Scientist: The target is the DUF5348 domain-containing protein from Clostridium paraputrificum: MVGILAYNKTLNKYGILVHDLWSIKGLNHGAGIEVYLDGDWRKDHIQYDDQNGEWYLVHSKLRGHKLENIKVRY

The starting nanobody, numbered sequentially, is: EVQLVESGGGLVQTGGSLRLSCTASGSLSIFKSMGWYRQVPGTQYELVAGIKSDGDAAYEDSVKGRFTISRDNAKNTLYLQMNSLKPEDTGMYYCAGKQRGVKGDSWGQGTQVTVSS

Backbone model:
Amino acid sequence: MVGILAYNKTLNKYGILVHDLWSIKGLNHGAGIEVYLDGDWRKDHIQYDDQNGEWYLVHSKLRGHKLENIKVRY
Amino acid sequence: EVQLVESGGGLVQTGGSLRLSCTASGSLSIFKSMGWYRQVPGTQYELVAGIKSDGDAAYEDSVKGRFTISRDNAKNTLYLQMNSLKPEDTGMYYCAGKQRGVKGDSWGQGTQVTVSS
Repeated sequence: MVGILAYNKTLNKYGILVHDLWSIKGLNHGAGIEVYLDGDWRKDHIQYDDQNGEWYLVHSKLRGHKLENIKVRY
Repeated sequence: EVQLVESGGGLVQTGGSLRLSCTASGSLSIFKSMGWYRQVPGTQYELVAGIKSDGDAAYEDSVKGRFTISRDNAKNTLYLQMNSLKPEDTGMYYCAGKQRGVKGDSWGQGTQVTVSS
């Protein structure tokens, strides 16, 4: 299913929206997803950085609010 | 507030079919998106299928080709046609809708679907 990353303030986690509906309300630390960047689908993982208090993508190195609206599939 | 009520659940054998209905107390046009979720107790809710107001539909991979989401605006009803049912499809099925400019989604009470081997 293809959706977008969105911050779920209730859970303090990034989830996945499909047609504005939560497909995943909150991704856990270490969850694998595919992200659409620069015209390609790339395998990545989302993780939480305890020291800086933000979520990030391990391989693409995108962090915090820059995760909003990233096109993903899982 | 608009209320959603599901119906059409039941007990069915593997390979069988069910059609779920979700009737709204008002017009479906207030929802920019609607969908069907399912849950086995003790697990997370799973979005099975979603549909936008323009009819664009999305499906979870495990139900593609077997399930069809549709809406009948004249009857204010959202449907889920479920074919080729498997035991893994067993769960409580919920209708949900997202209104424009309203925080939170509207949810129904759910209808049980049980698929026996």

Colleague: All structures and binding outcomes here are computed predictions, not measurements.

Scientist: True or false: the binder variant K32I with K52R outperforms our reference, the starting design.

Colleague: False, a tie is predicted. In CDR1, Ile32 still touches target Asp20 but loses lysine's salt bridge. In CDR2, Arg52 rests against target His19, as lysine does. The bridge seems dispensable, unless arginine compensates.

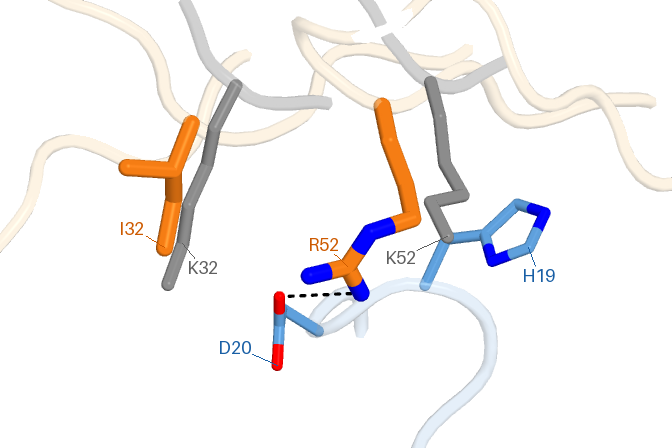
K32I and K52R near target His19 and Asp20, with old side chains gray, new ones orange and target residues blue. Here and below, any dashes link polar atoms that lie close in one sampled model; the text goes by what most predictions agree on, which may be fewer bonds.

Scientist: Do I51S and A58H improve the fit?

Colleague: No, predicted binding worsens. In the reference, CDR2's Ile51 grazes target His19 and Ala58 lies against it. The variant cannot be placed reliably; perhaps histidine is too bulky, or serine weakens the binder's core.

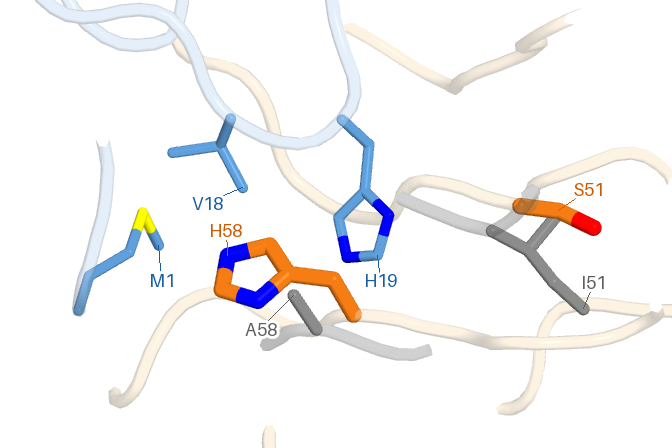
I51S and A58H near target Met1, Val18 and His19.

Scientist: Is S33Y with G50L stronger, weaker or unchanged?

Colleague: Far weaker in the prediction. Binder Ser33 hydrogen-bonds to the backbone of target His19, while Gly50 skims target His19 and Leu21. No dependable binding mode emerges, suggesting that one or both larger side chains crowd this patch.

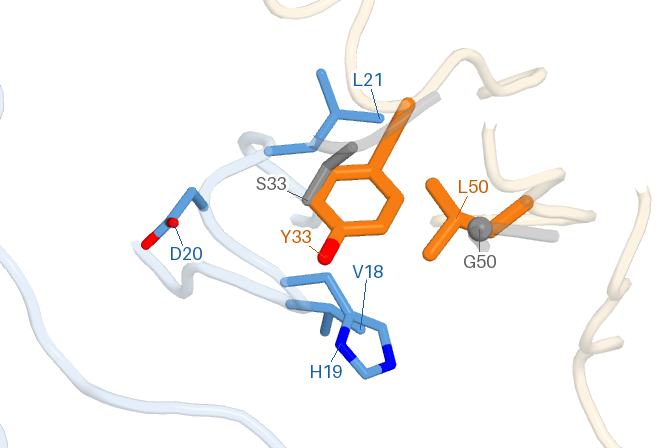
S33Y and G50L near target His19, Asp20 and Leu21.

Scientist: Would K32R with K52Y beat the reference?

Colleague: No, it is expected to underperform. The two binder lysines meet target Asp20 and His19, respectively. Arginine keeps its position's charge and tyrosine does not, but the variant's uncertain placement leaves the cause open.

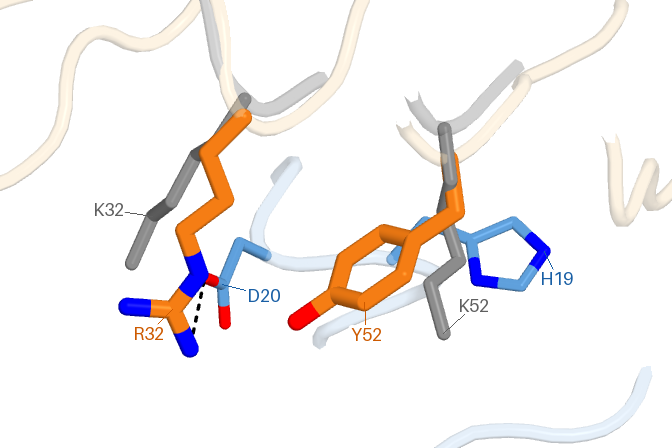
K32R and K52Y near target His19 and Asp20.

Scientist: Do K32S and K103P improve complementarity?

Colleague: No, predicted binding is about the same. Binder Ser32 lets go of target Asp20, and Ser33 loses its packing against target His19. Position 103 in CDR3 has no lasting contact either way. Again, the salt bridge looks optional.

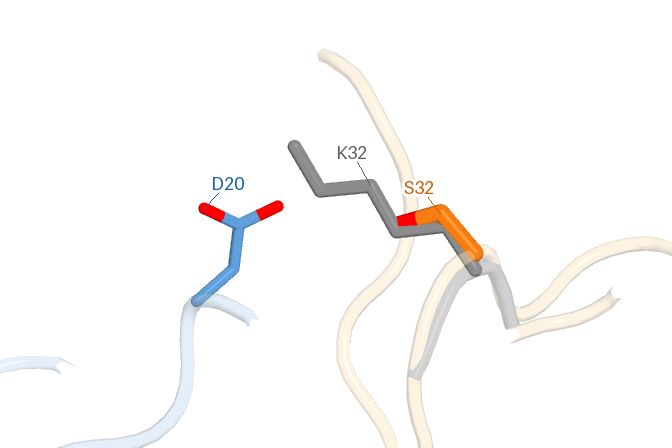
K32S near target Asp20.

Scientist: Where would you sort Y59W with K98R?

Colleague: Among the weaker predicted binders. Binder Tyr59 brushes target Met1, and Lys98 in CDR3 brushes target Asp20 and Leu21. Both replacements are larger, but there is no trustworthy complex to show whether that matters.

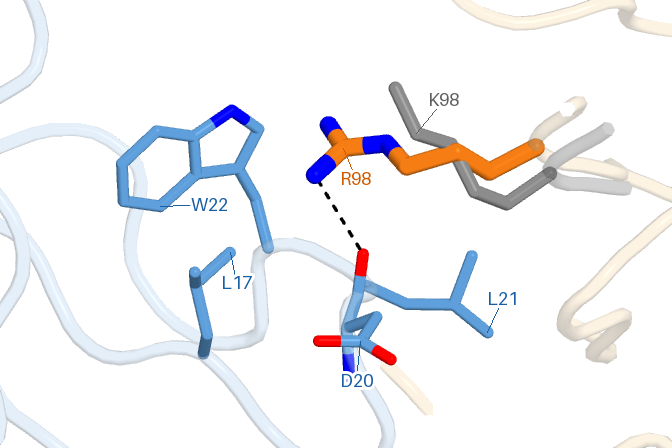
K98R near target Asp20, Leu21 and Trp22.

Scientist: True or false: G50V with D105N outperforms the reference.

Colleague: True, by a large predicted margin, so it becomes the reference. Val50 nestles against target Val18, His19 and Leu21, plausibly filling space that glycine leaves empty. Meanwhile, binder Leu47 and Ala58 lose their packing with target Val18 and His19, respectively. Asn105, like aspartate, only skims target Leu21, though removing the charge could contribute.

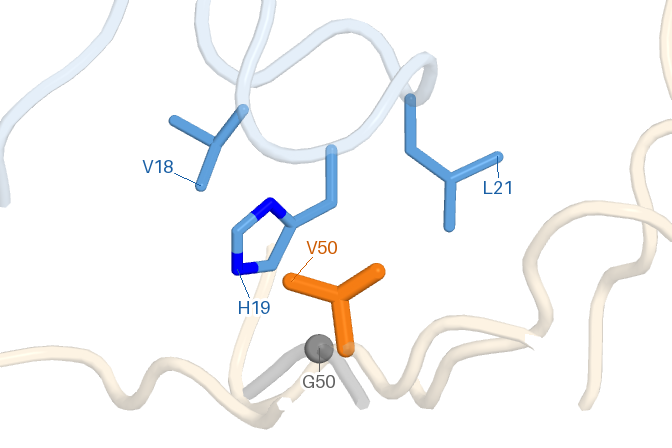
G50V near target Val18, His19 and Leu21.

Scientist: Do V50N and K98Y make a better interface?

Colleague: No, computed binding worsens sharply, with no reliable placement. Polar asparagine may fit poorly where valine meets target Val18, His19 and Leu21. Tyrosine also removes a positive charge near target Asp20, so either mutation could be responsible.

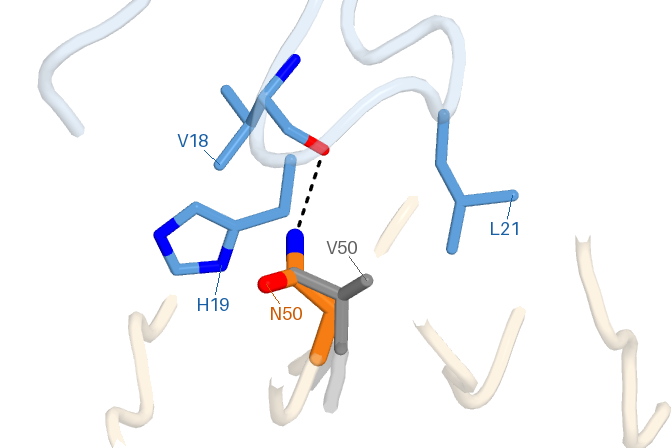
V50N near target Val18, His19 and Leu21.

Scientist: V50M with A58Q: stronger, weaker or no change?

Colleague: Much weaker, as modelled. Binder Val50 and Ala58 both adjoin target Val18 and His19, the alanine only lightly. The new contacts are unresolved, but longer side chains may not fit there, even hydrophobic methionine.

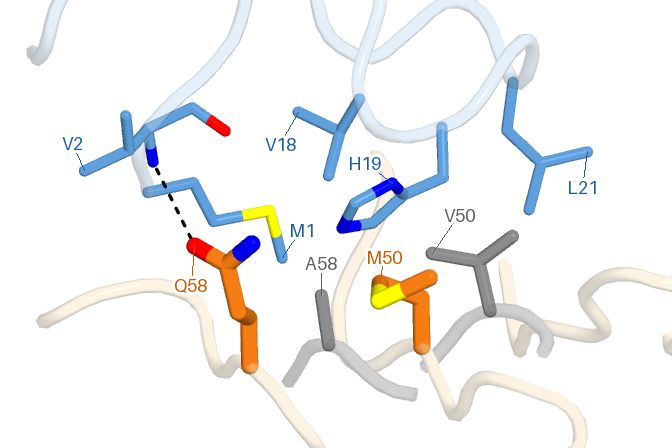
V50M and A58Q near target Met1, Val18, His19 and Leu21.

Scientist: Would S33G with A58G outperform the reference?

Colleague: No, it is predicted to fall short. Binder Gly33 loses the hydrogen bond to target His19's backbone, and Gly58 has no persistent contact. Binder Lys98 now settles against target Asp20, apparently without offsetting the losses.

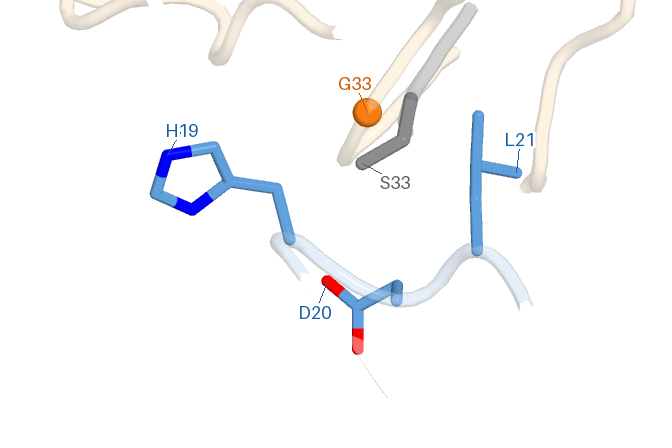
S33G near target His19, Asp20 and Leu21.

Scientist: Do V50S and K52R improve complementarity?

Colleague: Yes, predicted binding improves, making this the reference. Ser50 trades valine's broader packing for a hydrogen bond and close contact with target His19. Arg52 stays against that histidine, and binder Asp56 gains a hydrogen bond to it. Histidine's ring can both donate and accept hydrogen bonds, so these polar partners plausibly suit it, though neither mutation is isolated.

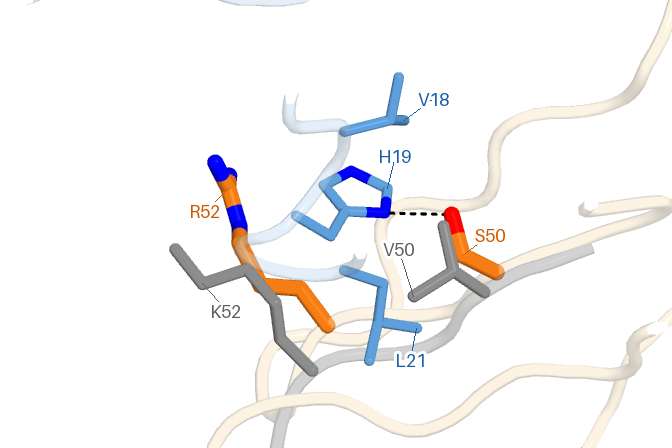
V50S and K52R near target Val18, His19 and Leu21.

Scientist: Which bin takes D56R with N105G?

Colleague: Far weaker predicted binding. In CDR2, Arg56 merely grazes target His19, losing aspartate's hydrogen bond, while Gly105 gives up a faint contact with target Leu21. The lost hydrogen bond seems the likelier cause, but glycine could also loosen CDR3.

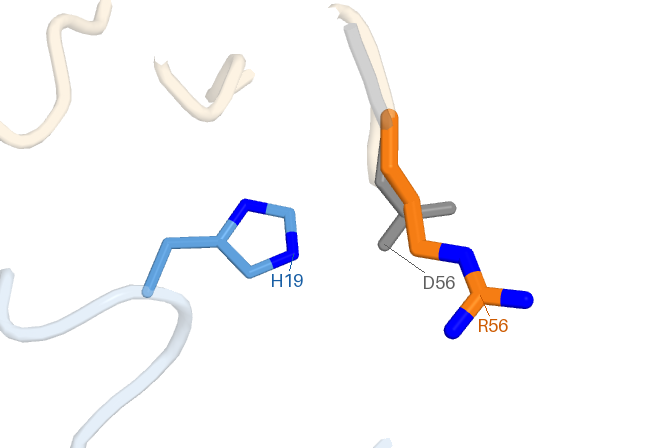
D56R near target His19.

Scientist: True or false: K32Q with S50N beats the reference.

Colleague: False, it is predicted to do far worse, with no clear binding mode. The mutations replace Lys32, which pairs with target Asp20, and Ser50, which bonds to target His19. Since other variants tolerate losing that salt bridge, I suspect Asn50. Polarity alone may not suffice without the right shape.

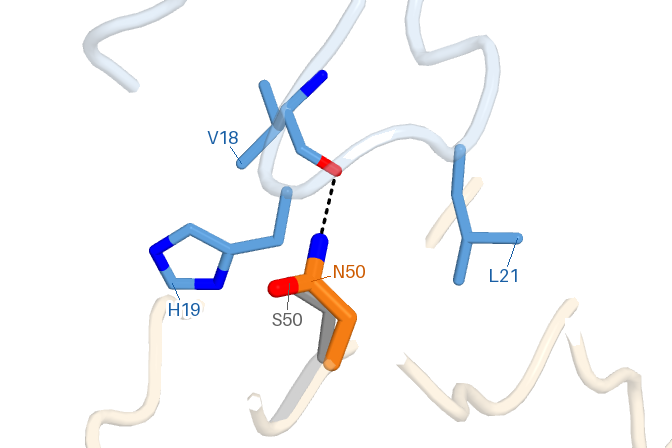
S50N near target Val18, His19 and Leu21.

Scientist: Do I51V and N105H improve the fit?

Colleague: No, modelled binding worsens. Binder position 51 still skims target His19, and His105 lies more fully against target Leu21 than asparagine does. These contacts don't explain the decline.

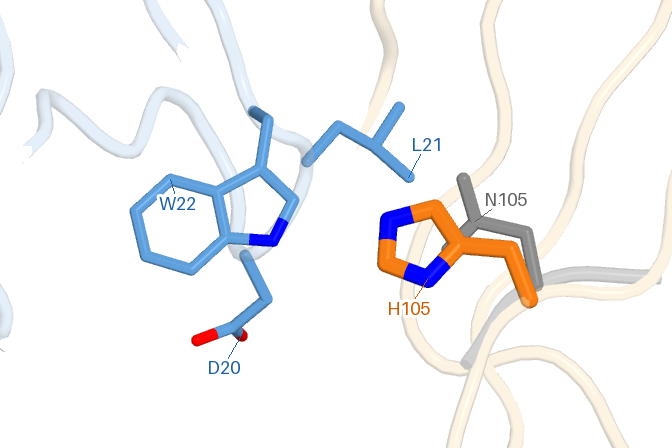
N105H near target Asp20, Leu21 and Trp22.

Scientist: Is S33G with Y59L stronger, weaker or unchanged?

Colleague: Stronger in the prediction, and it becomes the reference. Gly33 gives up the hydrogen bond to target His19's backbone, and Leu59, like tyrosine, just brushes target Met1. Elsewhere, framework Tyr37 gains packing with target Leu21, and binder Lys98 with target Asp20. The binder may be settling differently. Because S33G also appears in a losing variant, any benefit seems to depend on the surrounding residues.

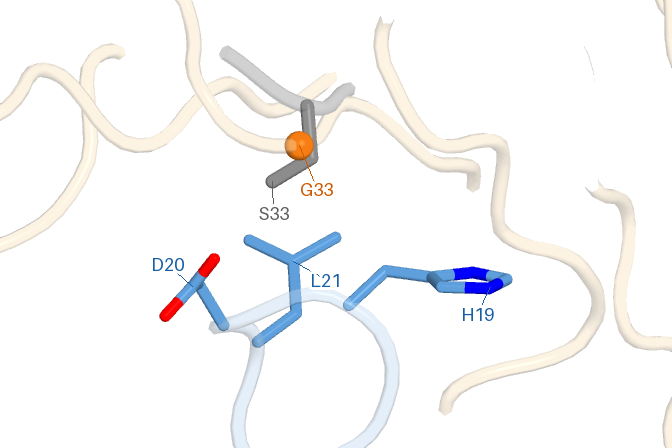
S33G near target His19, Asp20 and Leu21.

Scientist: Would A58V with K98L outperform that reference?

Colleague: No, it is expected to bind far more weakly, and its position on the target is uncertain. Valine adds bulk where Ala58 lightly meets target Met1, Val18 and His19, while leucine removes the positive charge beside target Asp20. Either could hurt.

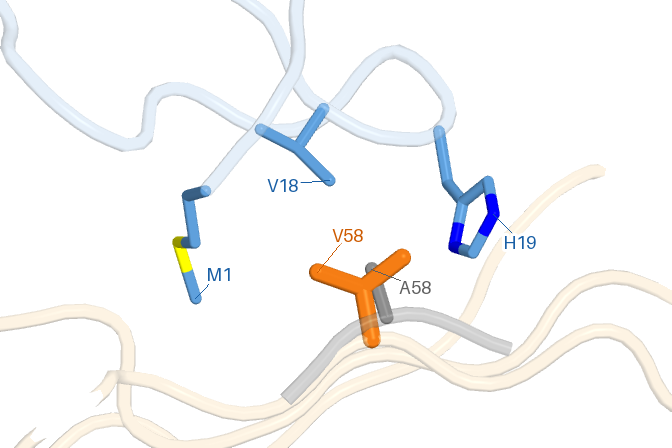
A58V near target Met1, Val18 and His19.

Scientist: Which design is best overall?

Colleague: The one carrying S33G, G50S, K52R, Y59L and D105N: EVQLVESGGGLVQTGGSLRLSCTASGSLSIFKGMGWYRQVPGTQYELVASIRSDGDAALEDSVKGRFTISRDNAKNTLYLQMNSLKPEDTGMYYCAGKQRGVKGNSWGQGTQVTVSS

It is predicted to bind far better than the start, with moderate confidence in its interface.

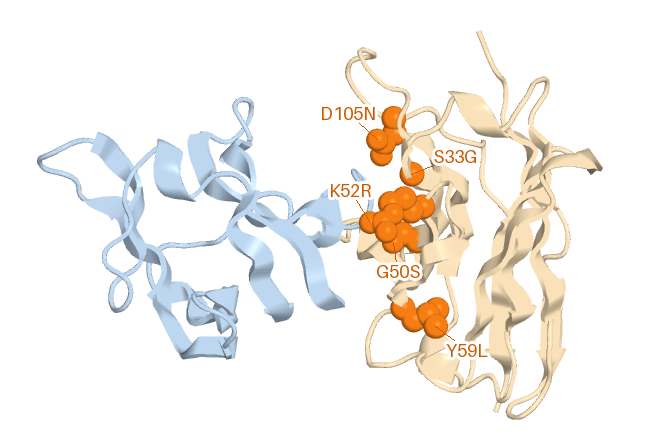
The final complex, with the target pale blue, the binder pale orange and side chains that differ from the start as orange spheres.

Scientist: What does this target want from a binder?

Colleague: The predictions favor surrounding target His19 with a small hydrogen-bonding Ser50, an acceptor in Asp56 and the long side chain of Arg52. Binder Lys32 and Lys98 meet target Asp20, although Lys32's salt bridge appears replaceable. In the framework, aromatic Tyr37 contacts target Leu21 and hydrogen-bonds to target Trp22's backbone, while hydrophobic Leu47 covers target Met1, Leu21 and Ser23.

They also favor keeping binder positions 33 and 50 small, with alanine at 58 and lysine at 98. They disfavor leucine, methionine or asparagine at 50, arginine at 56 and replacing Ile51. Since the mutations come in pairs, each of these preferences remains an inference.